Engineer: The target is a bacterial C_GCAxxG_C_C family protein: MLKSRAQTAVDYYAKSGYNCSQAVAVTYADLLGLDPMVCFKGMETFGSGMGARLGTCGAISGAVFLAGFVTSTGHMDDDKKNKSKKESYILAGAITKEFFEKNRTVTCGDLKDSGSDKFRSCLDCIADAAILVEKHLFPGQFEESTYFEDKINKQLS

The starting design is a 92-residue minibinder: NLMRDFYKIIEEKVKKLSEEELKELLPFFLAAREEILEIMQKYYDAYEEDPGKKYSLEYQEEQYEKDEIYDMIEVAIDLIIEELAERLEKRQ

Here is the predicted structure of the unmutated complex.
């Protein structure tokens, strides 16, 4: 069983200056055989809700990007072998739905509007997305994350 | 990068401060967190009456700046709490 990488994803954001999309995607690139530099460059423009807060939270965009490498067959030139869209939408939808159920929105602007009851830090959104990657892309491979439990316990002490 | 530079500075300082100094500094950052949330709320309320301005580049740039300040305060709180917990564990 692998230890959770939720803190690693948060540290890419906080320590290394990655944006939320880059942090999530790079954290798990090795497990999917992906070049981390390609993930870093490709996800850069997904930060800040695709640059204007009007789009999806970048952390979830990173998670959904990674999900494609689990489900897509990659048969670019053979329509009869390229039948993975249903499975891809199911996986991406599970991630997005669970994020939405927890946080009541997926939109960057909504999560960052402190005047709403939906406000959530980028640190916590990154951890949310990282845990969803571990749960849905790598079932049975990661120990259950204690990231939020640990954060709460430290604050109580 | 501002977040990375902030992290490095605070981490170094937190490791050098006494336990008493850390315990004094923690309430300061908790109060700062409340202050930044109130500032962010005022900007949200001011732009809610004019939806066209809410999605302007000017509004988004201002909100990004405040989001980064909020995240920096959270990082500082987390680092202080982690250091205090680590020192307590070493005494046991």

Where do they meet?

Analyst: Binder helix 1 lies against target Tyr13 through Ser16, helix 2 against the target loop carrying Asp113, Ser114 and Phe119, and helix 3 against target Leu54. Helix 4 runs from target Arg53 past Leu123 to Lys154. All structures and outcomes here are computed predictions, with no binding measurements behind them.

Engineer: Take binder Arg4 to Pro, Leu37 to Lys and Gln41 to Lys. On the target, Arg4 touches Lys15 and Ser16, Leu37 touches Phe119, and Gln41 hydrogen-bonds to Ser114 and Gly115.

Analyst: Predicted affinity rises, and this becomes the working design. Pro4 also reaches target Gly17, while Lys37 keeps Phe119 and adds a backbone hydrogen bond to Ser114. Lys41 keeps only the Ser114 bond. The lysines may suit a loop carrying acidic Asp113, though no edit is isolated.

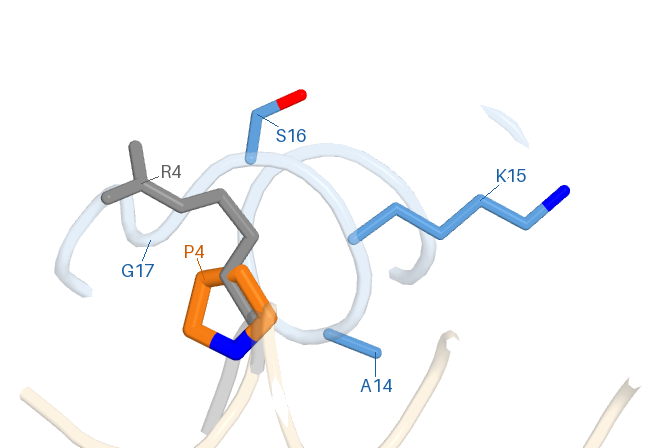
Arg4 to Pro beside target Ala14 through Gly17, with the old side chain gray, the new orange and the target blue. Only one of the repeated predictions is pictured each time, with dashes for its possible hydrogen bonds; some don't hold up in repeat predictions, and the text doesn't count them.

Engineer: What about Gln63 to Asp and Val75 to Leu? They touch target Arg53 and Leu123, respectively.

Analyst: A predicted loss. Asp63 forms a salt bridge with Arg53 and Leu75 adds target Ala14, but binder Met40 leaves Ser114. The contacts offer no clear explanation.

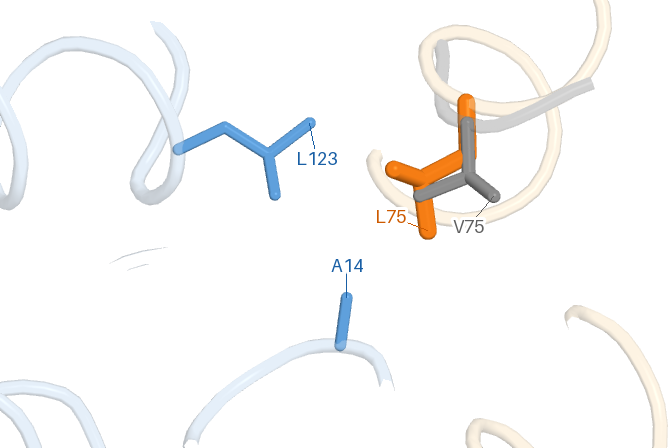
Val75 to Leu beside target Ala14 and Leu123.

Engineer: And Lys37 to Met with Tyr44 to Leu? Lys37 meets target Ser114 and Phe119, and Tyr44 meets Asp113.

Analyst: That design is predicted to bind worse. Leu44 still touches Asp113. Met37 keeps Phe119 and the backbone bond but no longer rests against Ser114. Losing the charge or the aromatic ring could matter.

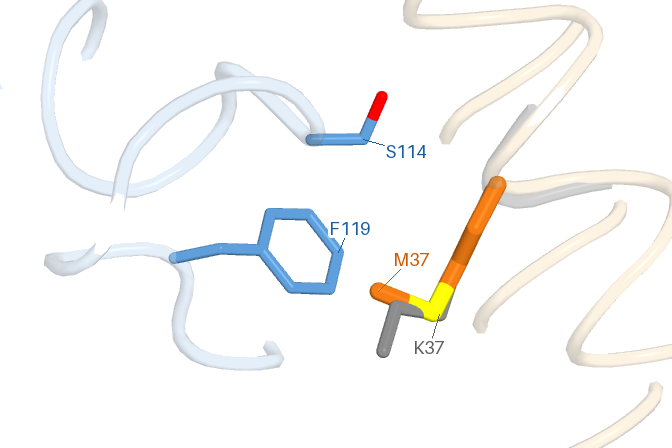
Lys37 to Met beside target Ser114 and Phe119.

Engineer: Tyr55 to Phe and Glu82 to Arg? Tyr55 rests on target Leu54, and Glu82 forms a salt bridge with Lys154.

Analyst: Predicted affinity falls. Phe55 keeps Leu54, Arg82 trades Lys154 for target Asp11, and binder Val75 loses Leu123. The new salt bridge may be a poor substitute.

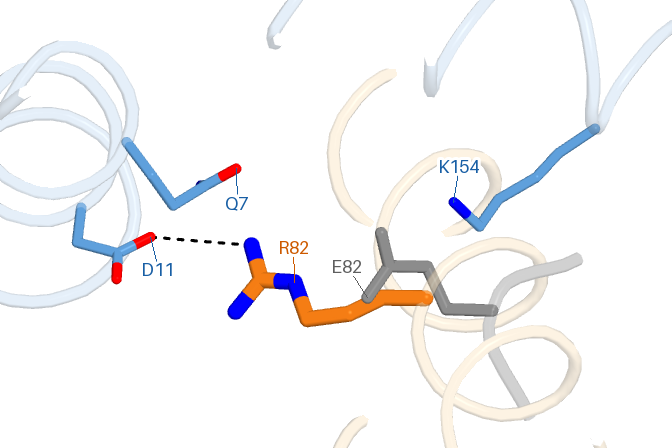
Glu82 to Arg with target Gln7, Asp11 and Lys154.

Engineer: Consider Lys37 to Leu, Tyr44 to Asp and Gln60 to Ile. The first two meet the target's Ser114 loop, and Gln60 touches its Ala52.

Analyst: This brings a predicted loss. Leu37 fits less closely against Ser114, while Ile60 keeps Ala52. Asp44 pairs with target Arg53 but sits near Asp113, where repulsion may offset the benefit.

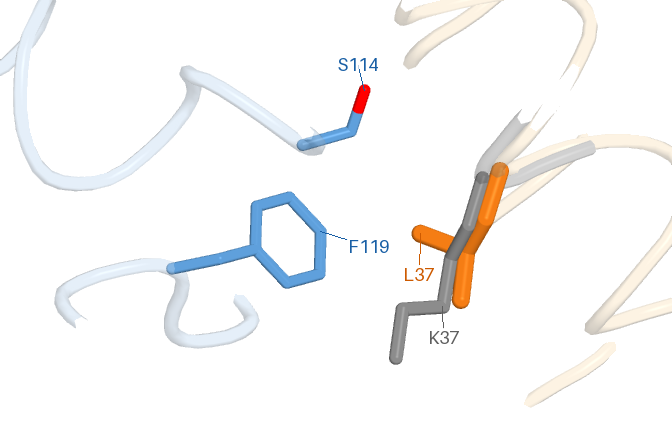
Lys37 to Leu beside target Ser114 and Phe119.

Engineer: Asn1 to Gln and Lys37 to Arg? Asn1 hydrogen-bonds to the backbone of target Gly17, and Lys37 lies against Ser114 and Phe119.

Analyst: A large predicted loss, although both edits are chemically conservative. The binder cannot be placed reliably, so there are no contacts to explain it.

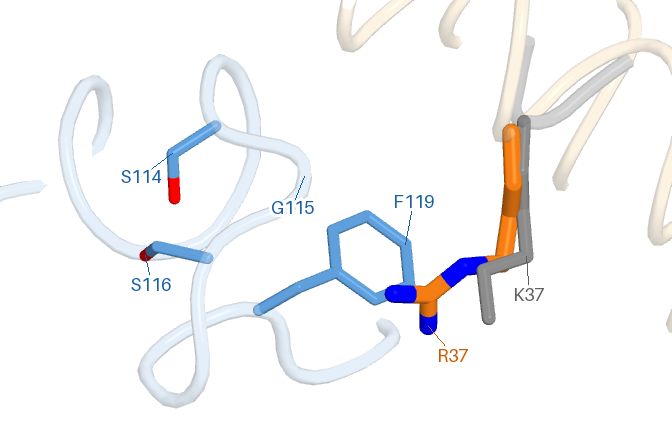
Lys37 to Arg with target Ser114, Gly115, Ser116 and Phe119.

Engineer: How about Tyr59 to Arg and Glu74 to Ser? Tyr59 has no consistent partner, and Glu74 grazes target Leu123.

Analyst: Predicted affinity falls sharply. Contacts at both positions stay as they were, but binder Tyr70 loses target Ser121. The effect may be indirect, perhaps through the stability or charge of helix 4.

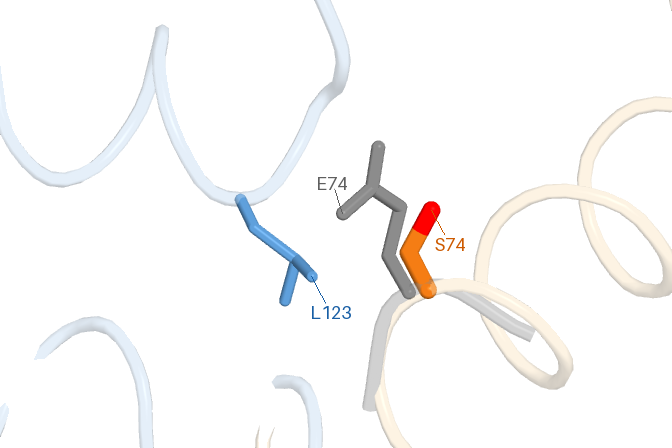
Glu74 to Ser near target Leu123.

Engineer: Tyr55 to Phe, Asp71 to Asn and Glu82 to Lys? Their respective target partners are Leu54, Tyr13 and Lys154.

Analyst: The design is predicted to bind far worse. Phe55 keeps its contact, and Asn71 retains a hydrogen bond to Tyr13 while adding target Cys122. Lys82 loses the salt bridge. Repulsion from Lys154 is plausible, though neutralizing Asp71 may also contribute.

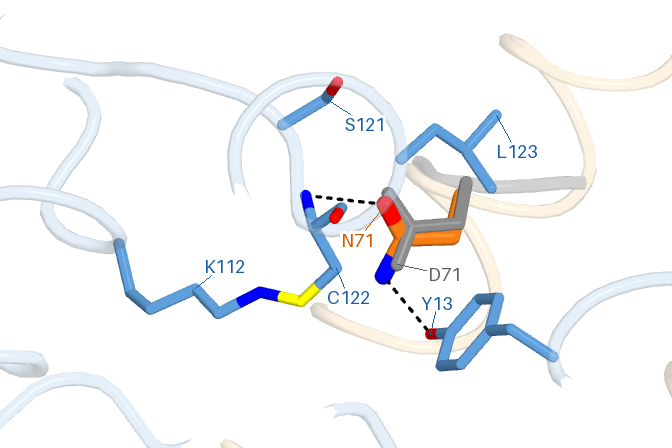
Asp71 to Asn with target Tyr13, Cys122 and Leu123.

Engineer: What of Tyr55 to Ser, Gln60 to Lys and Glu82 to Met? These touch target Leu54, Ala52 and Lys154.

Analyst: The predicted loss is large. All three contacts fade or vanish, and new ones from binder Tyr64 to target Ser48 and Gly51 apparently cannot compensate. Serine is probably too small to cover Leu54, and methionine cannot form a salt bridge.

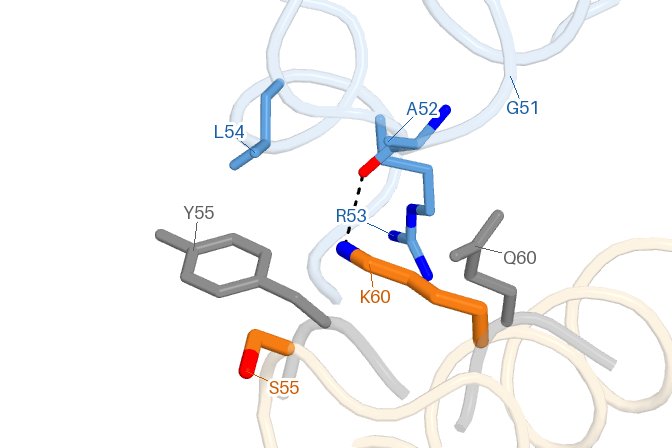
Gln60 to Lys and Tyr55 to Ser beside target Gly51 through Leu54.

Engineer: Gln63 to Tyr and Val75 to Ala, where the binder meets target Arg53 and Leu123?

Analyst: Binding is predicted to be worse. Tyr63 stays against Arg53, but binder Asp67 switches its salt bridge from Arg53 to target Lys112. The smaller Ala75 hardly reaches Leu123. Either change could be responsible.

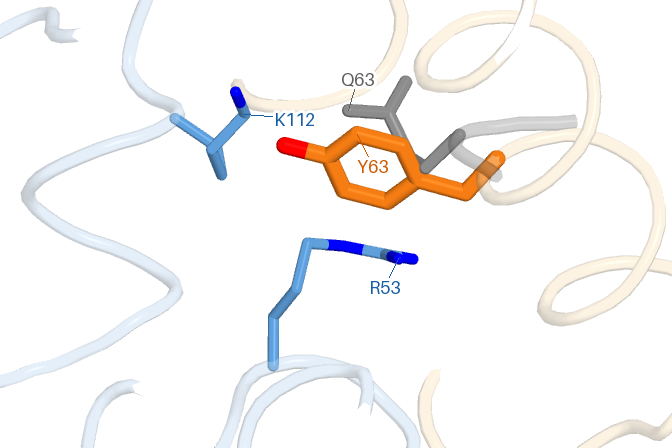
Gln63 to Tyr with target Arg53 and Lys112.

Engineer: Ile81 to Leu and Glu82 to Asp? Ile81 touches target Lys154 and Gln155, and Glu82 pairs with Lys154.

Analyst: A predicted gain, so both join the working design. Those contacts persist, while binder Tyr64 gains target Ser48 and binder Met40 loses Ser114. The same chemistry in a different shape may fit this target helix better.

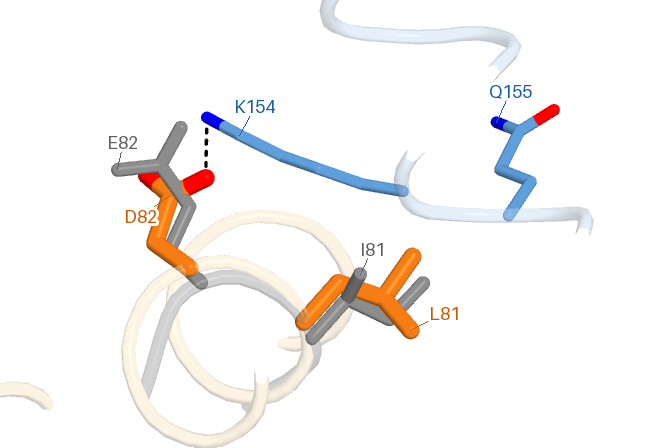
Ile81 to Leu and Glu82 to Asp beside target Lys154 and Gln155.

Engineer: Take Lys37 to Asp and Tyr70 to Met. Both touch target Phe119, with Lys37 also on Ser114 and Tyr70 on Ser121.

Analyst: Predicted affinity falls steeply. Asp37 bonds to target Arg53 and Ser114 but lies near the like-charged Asp113, and Met70 only brushes Arg53. Both positions, along with binder Met40, leave Phe119. Uncovering that ring is probably costly.

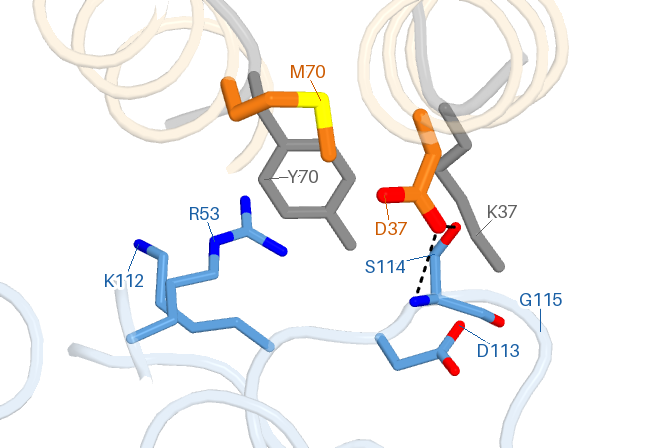
Lys37 to Asp and Tyr70 to Met near target Arg53, Asp113 and Ser114, with the old binder laid onto the new pose.

Engineer: Tyr70 to Arg and Leu81 to Ala? Tyr70 sits on target Phe119 and Ser121, and Leu81 on Lys154 and Gln155.

Analyst: Predicted affinity is about unchanged, and the working design stays. Arg70 hydrogen-bonds to the backbone of target Lys112 and Arg120, and Ala81 keeps both partners. The new bonds may balance losses, including binder Lys37's hold on Ser114.

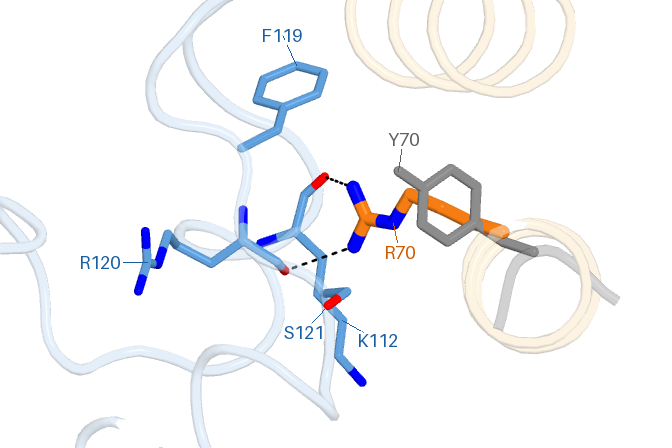
Tyr70 to Arg with target Lys112, Phe119, Arg120 and Ser121.

Engineer: And Tyr7 to Arg, Lys41 to Pro and Leu81 to Phe? On the target, Tyr7 touches Ala14 and Lys15, Lys41 meets Ser114 and Gly115, and Leu81 meets Lys154 and Gln155.

Analyst: This is predicted to bind much worse, with no dependable model of the complex. Proline may disrupt helix 2, but the edits cannot be separated.

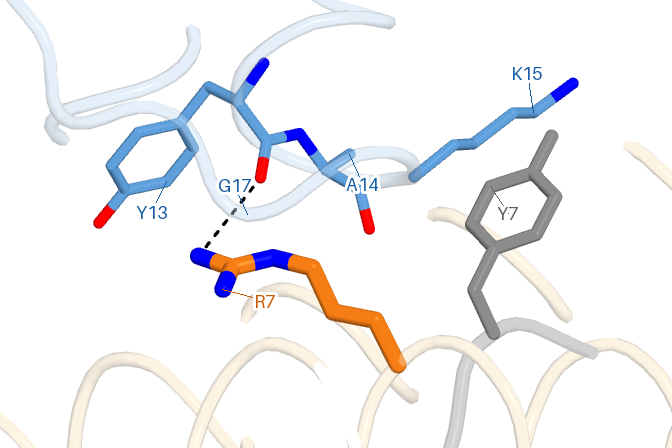
Tyr7 to Arg with target Tyr13, Ala14, Lys15 and Gly17.

Engineer: Tyr7 to Phe, Tyr70 to Ile and Glu74 to Gln? Tyr7 covers target Ala14 and Lys15, Tyr70 covers Phe119 and Ser121, and Glu74 skims Leu123 and Lys151.

Analyst: Together they give a predicted loss. Phe7 keeps its partners, Ile70 retains only Phe119, and Gln74 settles against Ser121 and Leu123. Binder Lys37 loses Ser114 and binder Met40 loses Phe119, suggesting a poorer fit along that loop.

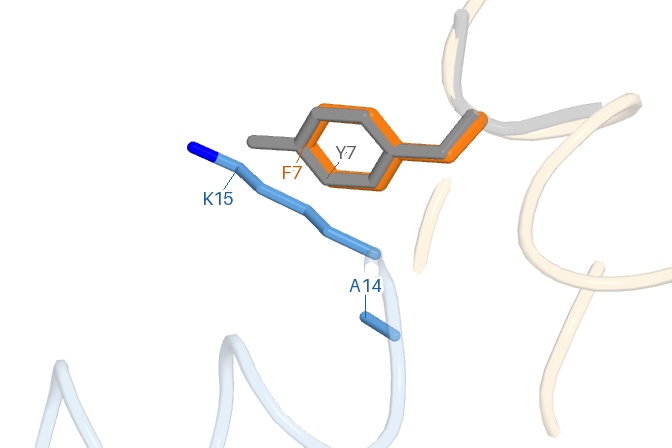
Tyr7 to Phe beside target Ala14 and Lys15.

Engineer: What about Lys37 to Glu, Glu74 to Val and Asp82 to Glu? Lys37 holds target Ser114 and Phe119, Glu74 grazes Leu123 and Lys151, and Asp82 pairs with Lys154.

Analyst: A large predicted loss follows. Glu37 keeps only Phe119, Val74 brushes target Ser121, and Glu82 touches Lys154 without a salt bridge. Both backbone bonds to Ser114 disappear. As with Asp37, an acid may be ill suited to the loop carrying Asp113.

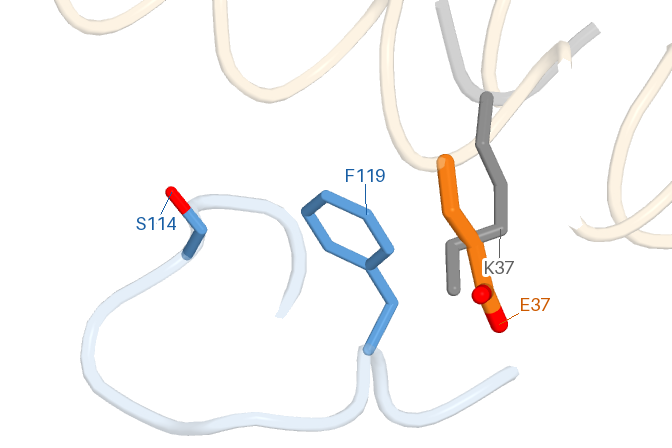
Lys37 to Glu with target Ser114 and Phe119.

Engineer: Ile36 to Gln and Tyr55 to Phe? Ile36 makes no lasting target contact, and Tyr55 rests on target Leu54.

Analyst: Predicted affinity rises, and both edits are kept. Gln36 stays off the interface, Phe55 keeps Leu54, and binder Ala85 gains target Lys154. Phenylalanine plausibly suits a leucine partner, but it also appears in two losing designs, so the credit is unresolved.

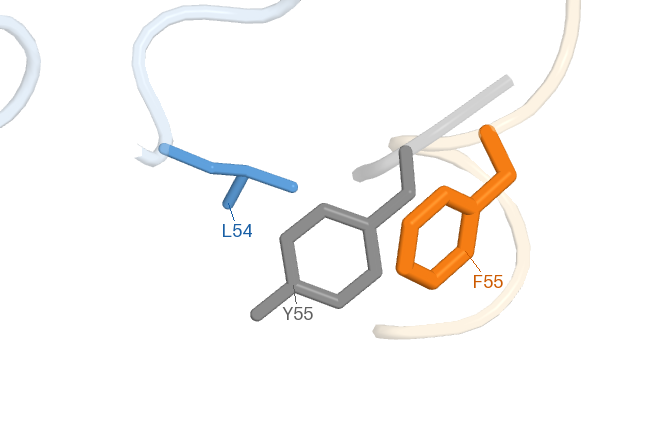
Tyr55 to Phe beside target Leu54.

Engineer: Which design is best overall?

Analyst: The one carrying Pro4, Gln36, Lys37, Lys41, Phe55, Leu81 and Asp82, which is predicted to bind far better than the start, with a confidently modelled interface: NLMPDFYKIIEEKVKKLSEEELKELLPFFLAAREEQKEIMKKYYDAYEEDPGKKFSLEYQEEQYEKDEIYDMIEVAIDLILDELAERLEKRQ

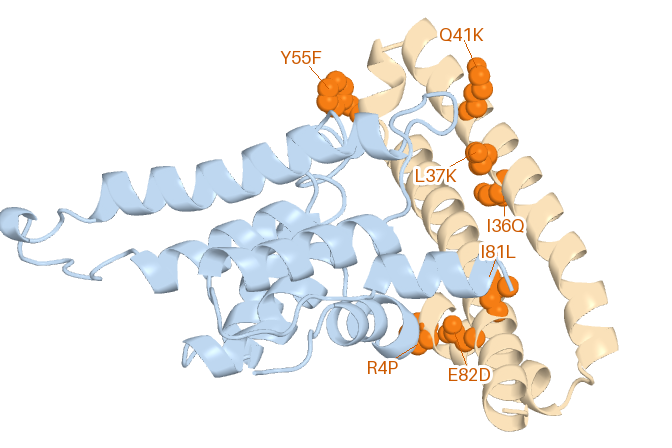
The final complex, with the target pale blue, the binder pale orange and side chains that differ from the start as orange spheres.

Engineer: What does this target want from a binder?

Analyst: The edits come in groups, so single-position preferences are inferences. The predictions favor binder lysines at 37 and 41 along the target's Ser114 loop, with Met40 and Tyr70 covering its Phe119, although Arg70 is tolerated alongside Ala81. They favor an aliphatic residue at 81 and an acid at 82 facing target Lys154, and an aromatic ring at 55 against target Leu54.

The favored design also sets Pro4 and Tyr7 against target Ala14 through Gly17, and keeps Asp67 paired with target Arg53, Asp71 bonded to target Tyr13 and Val75 on target Leu123.

The predictions disfavor designs that replace Lys37, especially with an acid or arginine, remove the negative charge at 82, or put proline at 41. They also caution against adding a salt bridge at the expense of existing contacts.